The target is a DUF2470 domain-containing protein.

Target sequence: MEDAEIVVGRGGNSDHVLIRVLGRMHPDCTDFWDGNWLASPIHVRVGGFTAEVDAALRAEELHDFRVALERVYAEGRGSATLSSLEHWIELTVECHPTGSLSIAGTVADHPGMRNTLRFEIDGLDQTDIPELVGALIAVEKRFPVLRRE

Starting binder sequence: MDKEYAEELAKALIREVKRLMKYGVPEEMIQQIAQKAAELFAKEKGYKKPEVKVINGEITIIVFE

This is the structural model for those sequences.
């Protein structure tokens, strides 16, 4: 079974953030709290830096990011932020009046933010948002937000 | 306040705090994360924002309706 992947940026040897969603951390749990933890390692390549962190994102964090991105795309302005409860990543996509995107964030290797990498990703514009939204929808389809109990 | 809700919240927070302590996360950051987790839990269930305190690894939860 192929893992679900989210790429912010153009991937490959270009600057990007890759989030792989491997599965639910507690697959036998269907409640909102335990059921929505995702094993979600993050890879960052920016300039002369790379980072690999074994993050634990929550399904609703990815959902909220997708909803915000759709609003940014529809309005042609504003920002969307992916935030992690345990501070693994914070990533903001801002759409400017020219249609260009400013993408910036931090990734941490530890919930206590022991080591962090601050990054910026250039070269994208609003026409790159639909592909990112599509990837998030695909992840959401495989790992929907559980709201029972 | 629903008794089941209080038990679920306490269980979730204890688990999260223990996880963060295992990582060696500073207590003030554990406090911030635990508070935010409690707020997320309360929002999902439609309850008022609780106050959570973590002191020397011990959790105190004040839940408001």

None of these binders has been made or assayed, so all structures and binding outcomes are computed predictions.

The first variant alters the binder by G24->A + L40->D. G24, in a loop, only grazes target R114, while L40, on helix 2, rests against target F32. The predicted grip on the target is greatly loosened, and the starting design remains the current lead. No reliable bound arrangement emerges. Aspartate may be a poor partner for an aromatic ring, or the loop may need glycine's flexibility.

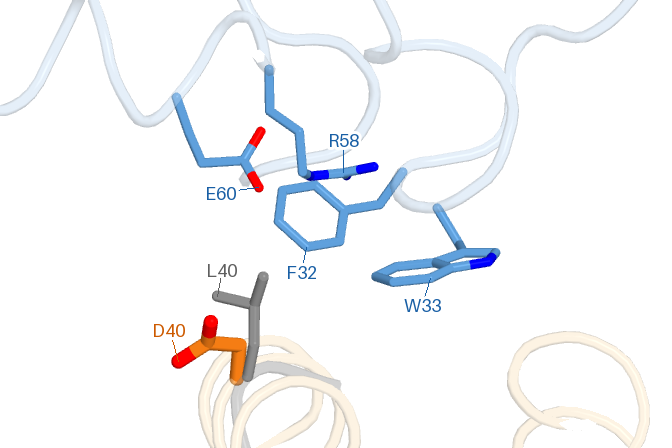
L40->D, with the old side chain in gray, the new one in orange, and target F32, W33, R58 and E60 in blue. In every panel, a dashed line is a polar contact in that particular model; only those that persist from model to model count as bonds in the text.

In E8->K + E44->A, binder E8 has no steady partner to lose, whereas E44 touches target F32 and forms a salt bridge with target R147. The prediction: a far worse binder. The variant cannot be placed on the target with confidence. Losing the salt bridge is a plausible cause, though the charge reversal at position 8 may contribute.

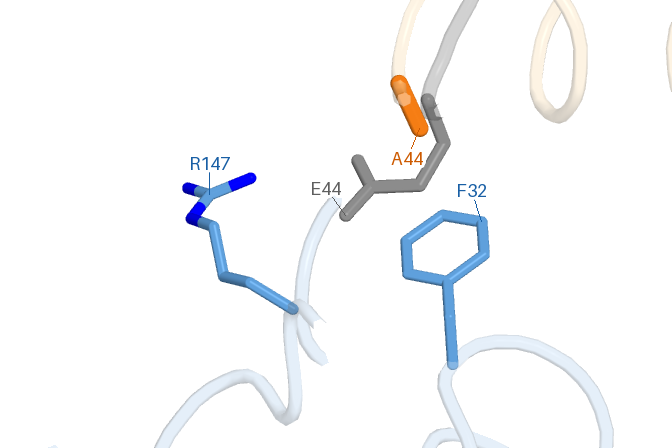
E44->A beside target F32 and R147.

R15->Q + E16->K changes two neighbors on helix 1. Binder R15 pairs with target D34, and E16 lies against target E86 despite their shared negative charge. In a word, predicted binding is worse, and by a wide margin. With no dependable complex to inspect, one can only infer that removing the repulsion fails to make up for what the two mutations disturb.

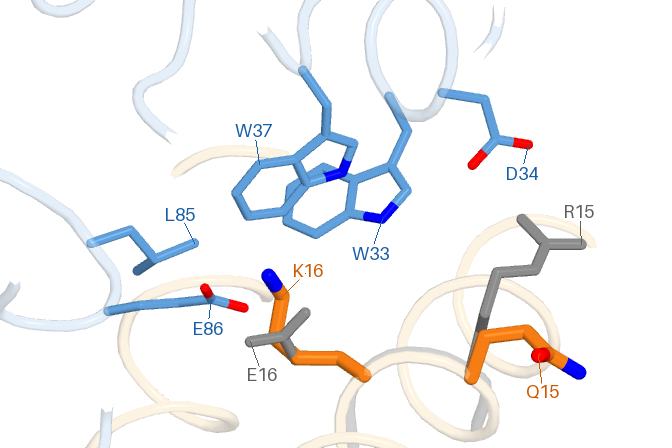
R15->Q + E16->K laid onto the earlier design's pose, with target W33, D34, W37 and E86.

Q32->E + L40->K falls on helix 2, where Q32 makes no lasting contact and L40 meets target F32. For this variant, the interface is predicted to bind better, and both mutations pass into the current lead. Binder E32 merely brushes target H87, but K40 lies against target W33 and forms salt bridges with target E60 and E61, although the target's positive R58 is close. Lysine's hydrocarbon stem and charged tip probably suit this mixed surface, but its effect is not separated from that of E32.

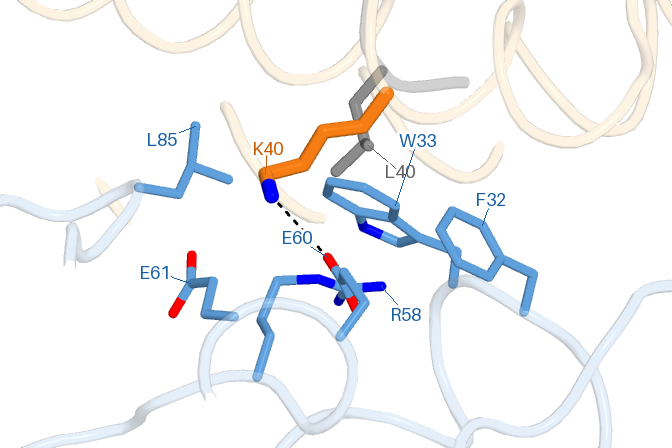
L40->K among target F32, W33, R58, E60, E61 and L85.

L20->M + F41->Q replaces a leucine that touches target E86 and P111 and a phenylalanine that touches target W33. Swap in this pair and the binder is expected to end up far weaker than the current lead. M20 finds no stable contact, and Q41 only skims target F32 and W33. Binder A12 and L13 gain contacts with target W33, but these apparently cannot replace the lost hydrophobic packing.

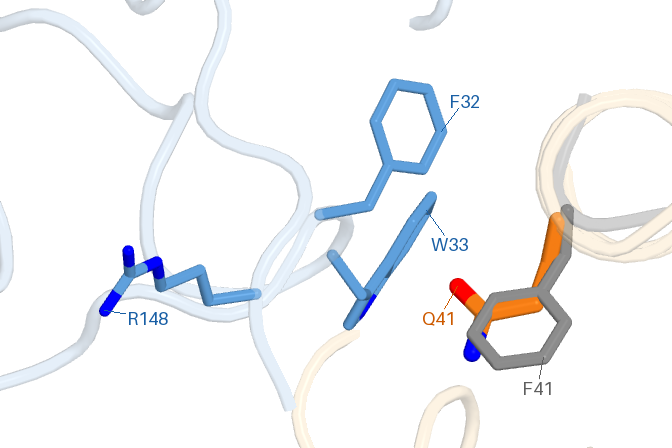
F41->Q near target F32, W33 and R148.

The binder is next altered by R15->H + E44->S, at the residues that form salt bridges with target D34 and R147. Its modelled grip is loosened. H15 scarcely reaches target D34, and S44 keeps only the contact with target F32. Binder Y23 also loses its packing with target W88 and its backbone hydrogen bond to target H110. The shorter, largely uncharged replacements seem unable to stand in for the ion pairs.

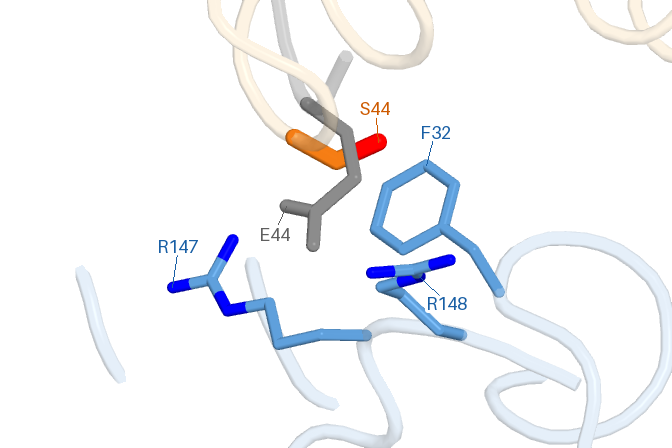
E44->S with target F32, R147 and R148.

E8->W + M29->H follows. In the current lead, E8 pairs with target R148, and M29, on helix 2, sits against target H87 and G112. The computed result: a much worse binder. W8 has no consistent partner, and H29 makes only glancing contact with target G112. A rigid ring may fit this spot less well than flexible methionine, and the lost salt bridge could add to the cost.

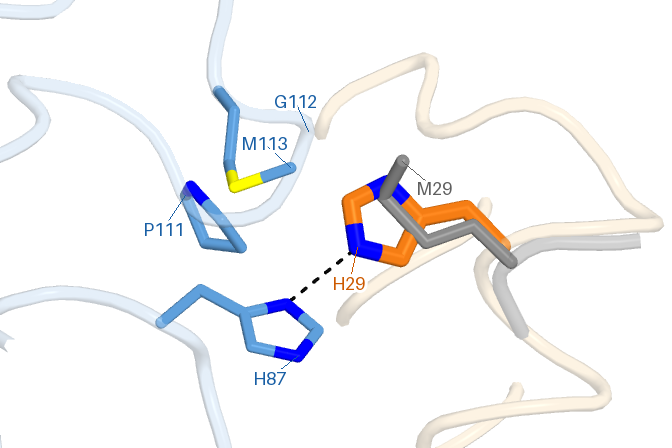
M29->H beside target H87, P111, G112 and M113.

R15->V + V25->A removes the arginine paired with target D34 and trims a loop valine that covers target P111 and G112. One word sums up the prediction: worse. V15 makes no steady contact, and A25 hardly reaches target G112. Nearby, binder Y23 loses its hydrogen bond to target H110, and binder M29 trades target H87 for M113. Both replacements are probably too small to do their predecessors' work.

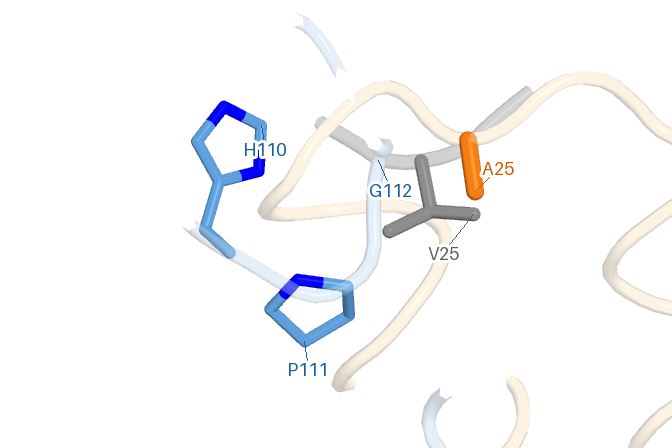
V25->A next to target H110, P111 and G112.

R15->Q + E16->R again replaces the partner of target D34, along with a glutamate that now touches target W37 and sits near target E86. For this variant, the interface is predicted to bind far worse. R16 keeps the contact with target W37 and forms a salt bridge with target E86, but Q15 holds nothing steadily, and binder R19 stops packing against that glutamate. The new ion pair may cost more in displaced contacts than it returns.

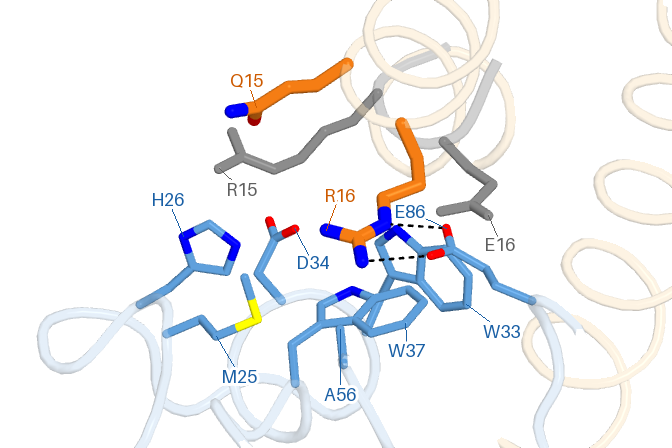
R15->Q + E16->R with target W33, D34, W37 and E86.

E8->N + L20->I affects the salt bridge from binder E8 to target R148 and the packing of L20 against target E86 and P111. With these swapped in, the modelled binder ends up much weaker. N8 loses the bridge, while I20 keeps both partners. Elsewhere, binder Y23 loses its hydrogen bond to target H110, and binder M29 and F41 come away from target H87 and W33. Isoleucine's branching near the backbone may shift the helices, though the lost bridge could also matter.

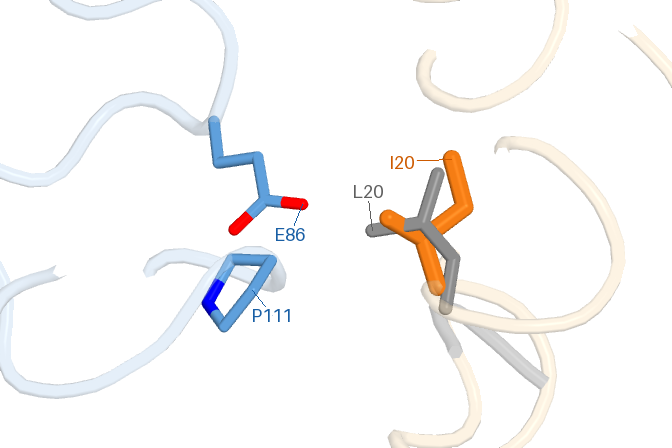
L20->I against target E86 and P111.

R19->Y + F41->I alters both helices. Binder R19 lies along target E86 and forms a salt bridge with it, and F41 contacts target W33. The predicted grip is tightened, and this variant becomes the current lead. Y19 spans target E86 and P111, I41 stays on target W33, and binder E32 gains a hydrogen bond to target H87. Binder Y23 gives up its hydrogen bond to target H110 and its contact with target W88. Tyrosine's broad ring plausibly repays the lost salt bridge while isoleucine keeps position 41 nonpolar, but neither can be credited alone.

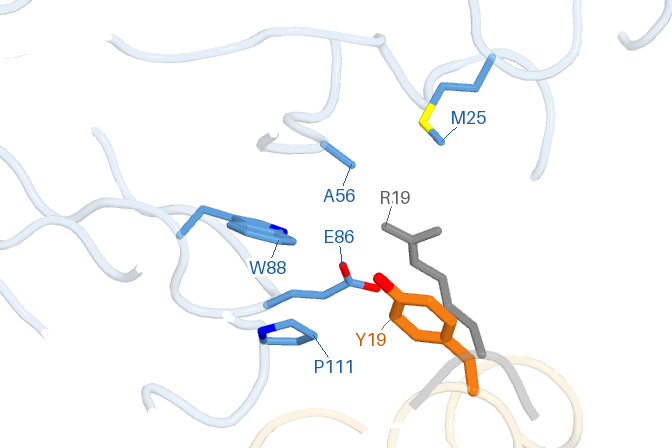
R19->Y among target M25, A56, E86, W88 and P111.

A12->K + E16->R puts positive charges on helix 1, where A12 nestles against target W33 and E16 against target E86. The expected result: a worse binder. K12 forms a salt bridge with target D31 and a backbone hydrogen bond to target W33, while R16 pairs with target E86 and touches target W33 and W37. Binder Y19, however, loses both its partners, which suggests that the long side chains displace more useful packing.

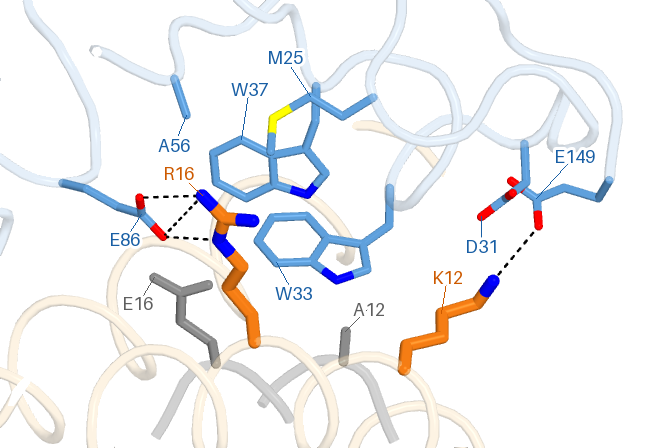
A12->K + E16->R with target D31, W33, W37 and E86.

E16->R + E44->N replaces the glutamate beside target E86 and the one that touches target F32 and pairs with target R147. In a word, the computed outcome is worse. R16 again bridges to target E86, and N44 holds target R147 by hydrogen bonds instead of a salt bridge. Binder Y19 again leaves target E86 and P111, and binder K40 leaves target W33. Those losses probably outweigh the added polar contacts.

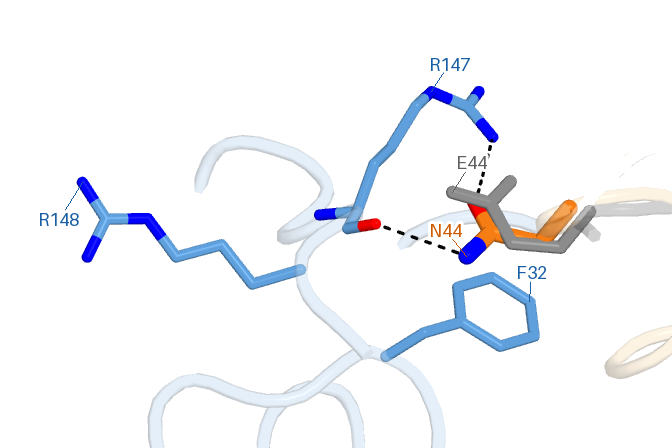
E44->N beside target F32, R147 and R148.

M1->S + K45->E changes the binder's first residue and a helix 2 lysine, neither in steady contact with the target. For this variant, the interface is predicted to bind worse. S1 stays uninvolved, E45 gains a salt bridge with target R148, and binder K40 slips off target W33. The new attraction might pull helix 2 out of place, but the contacts offer no firm explanation.

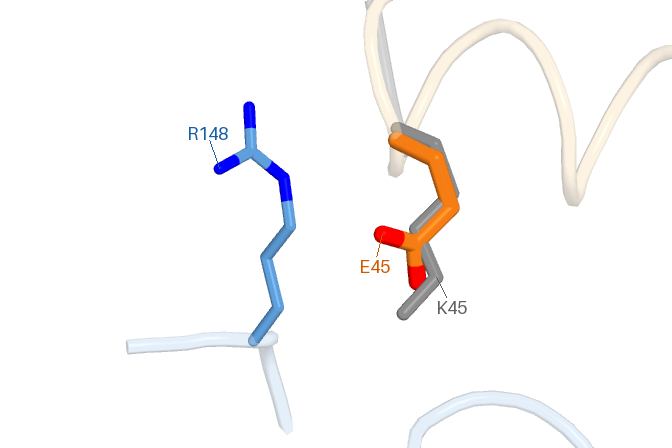
K45->E with target R148.

E16->R + A34->I combines the charge reversal beside target E86 with a larger residue at a helix 2 position that has no regular target contact. Swap these in and predicted binding ends up far weaker. R16 pairs with target E86 as before, binder Y19 loses its packing, and binder A12 leaves target W33. I34 still has no target partner, so any harm it does may come from crowding within the binder.

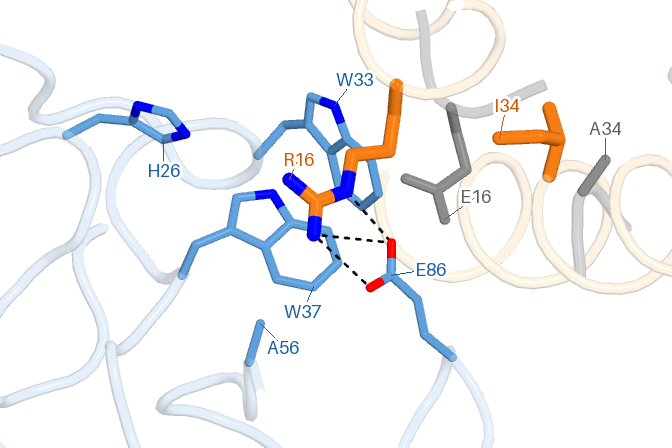
E16->R + A34->I with target H26, W33, W37, A56 and E86.

The binder is then altered by A12->K + M29->K. A12 adjoins target W33, and M29 now rests on target H87 and M113. The computed grip is greatly loosened. K12 pairs with target D31 and still touches target W33, but K29 has no stable contact, and binder E32 loses its hydrogen bond to target H87. Binder Y19 and K40 also lose some packing. A charged tip at position 29 likely suits this patch less well than methionine does.

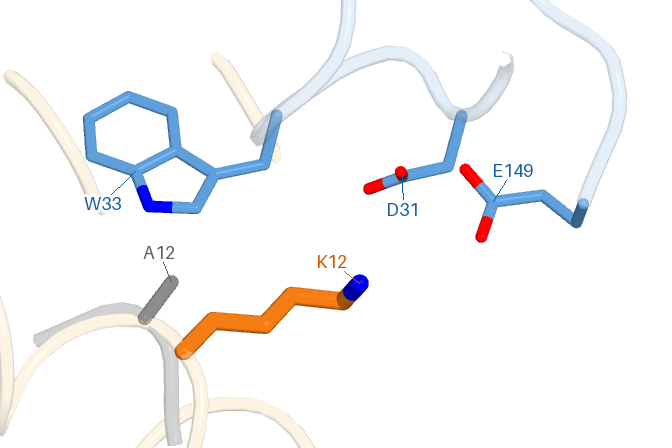
A12->K near target D31, W33 and E149.

A12->R + Y19->R enlarges the alanine at target W33 and removes the tyrosine that covers target E86 and P111. The prediction: a far worse binder. R12 makes a backbone hydrogen bond to target W33, and R19 regains the salt bridge with target E86, but neither keeps its predecessor's packing. Binder Y23, E32 and K40 lose contacts too. Here again, close fit appears to be worth more than an added ion pair.

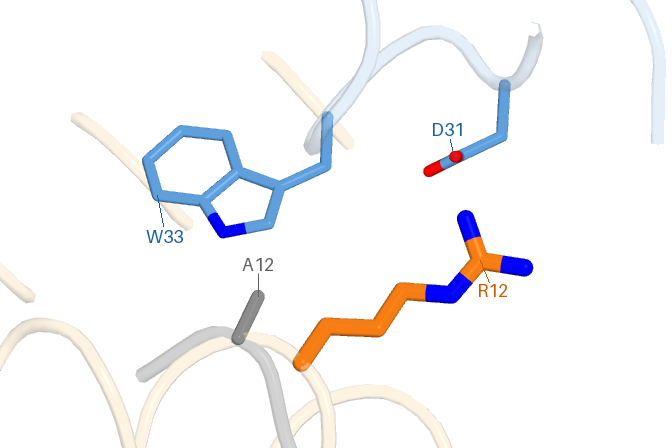
A12->R beside target D31 and W33.

E4->W + K45->D changes one residue on each helix, both without a lasting target contact. The word for the predicted binding is worse, so the current lead stands. W4 finds no partner, D45 touches target R148, and binder K40 loses its packing with target W33 and L85. Both variants with an acid at position 45 thus disturb K40, which suggests a shared cause without proving one.

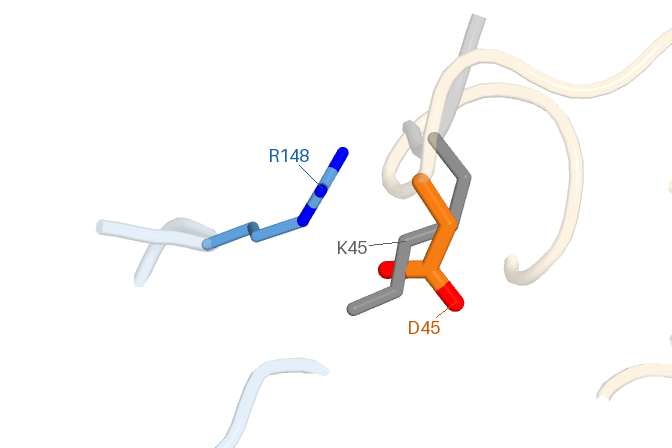
K45->D with target R148.

The best design overall carries R19->Y + Q32->E + L40->K + F41->I and is predicted to bind far better than the starting design.

Final binder sequence: MDKEYAEELAKALIREVKYLMKYGVPEEMIQEIAQKAAEKIAKEKGYKKPEVKVINGEITIIVFE

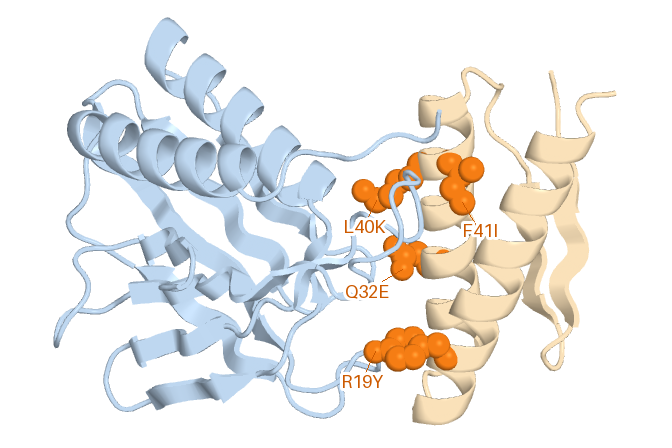
The whole final complex, with the target in pale blue, the binder in pale orange, and side chains that differ from the start as orange spheres.

The predictions favor a binder that fits closely against two patches of this target. Around target F32 and W33, they favor small alanines at binder positions 12 and 37, a nonpolar residue such as isoleucine at 41, and a lysine at 40 that lies along the tryptophan and reaches target E60 and E61. Across the target loops spanning L85 to H87 and H110 to M113, they favor tyrosines at binder positions 19 and 23, hydrophobic side chains at 25, 29 and 33, and a glutamate at 32 that can hydrogen bond to target H87. Salt bridges from binder R15 to target D34 and from binder E44 to target R147 complete the interface. Because the mutations come in pairs and positions 23, 33 and 37 are never varied, each preference is an inference.

The predictions disfavor variants that break those salt bridges, shrink binder V25, replace L20, or put polar residues at 29 or 41. They also disfavor acids at binder positions 40 and 45 and long positive side chains at 12 and 16. Several such mutations create attractive new ion pairs, but when existing packing is lost along the way, predicted binding usually falls.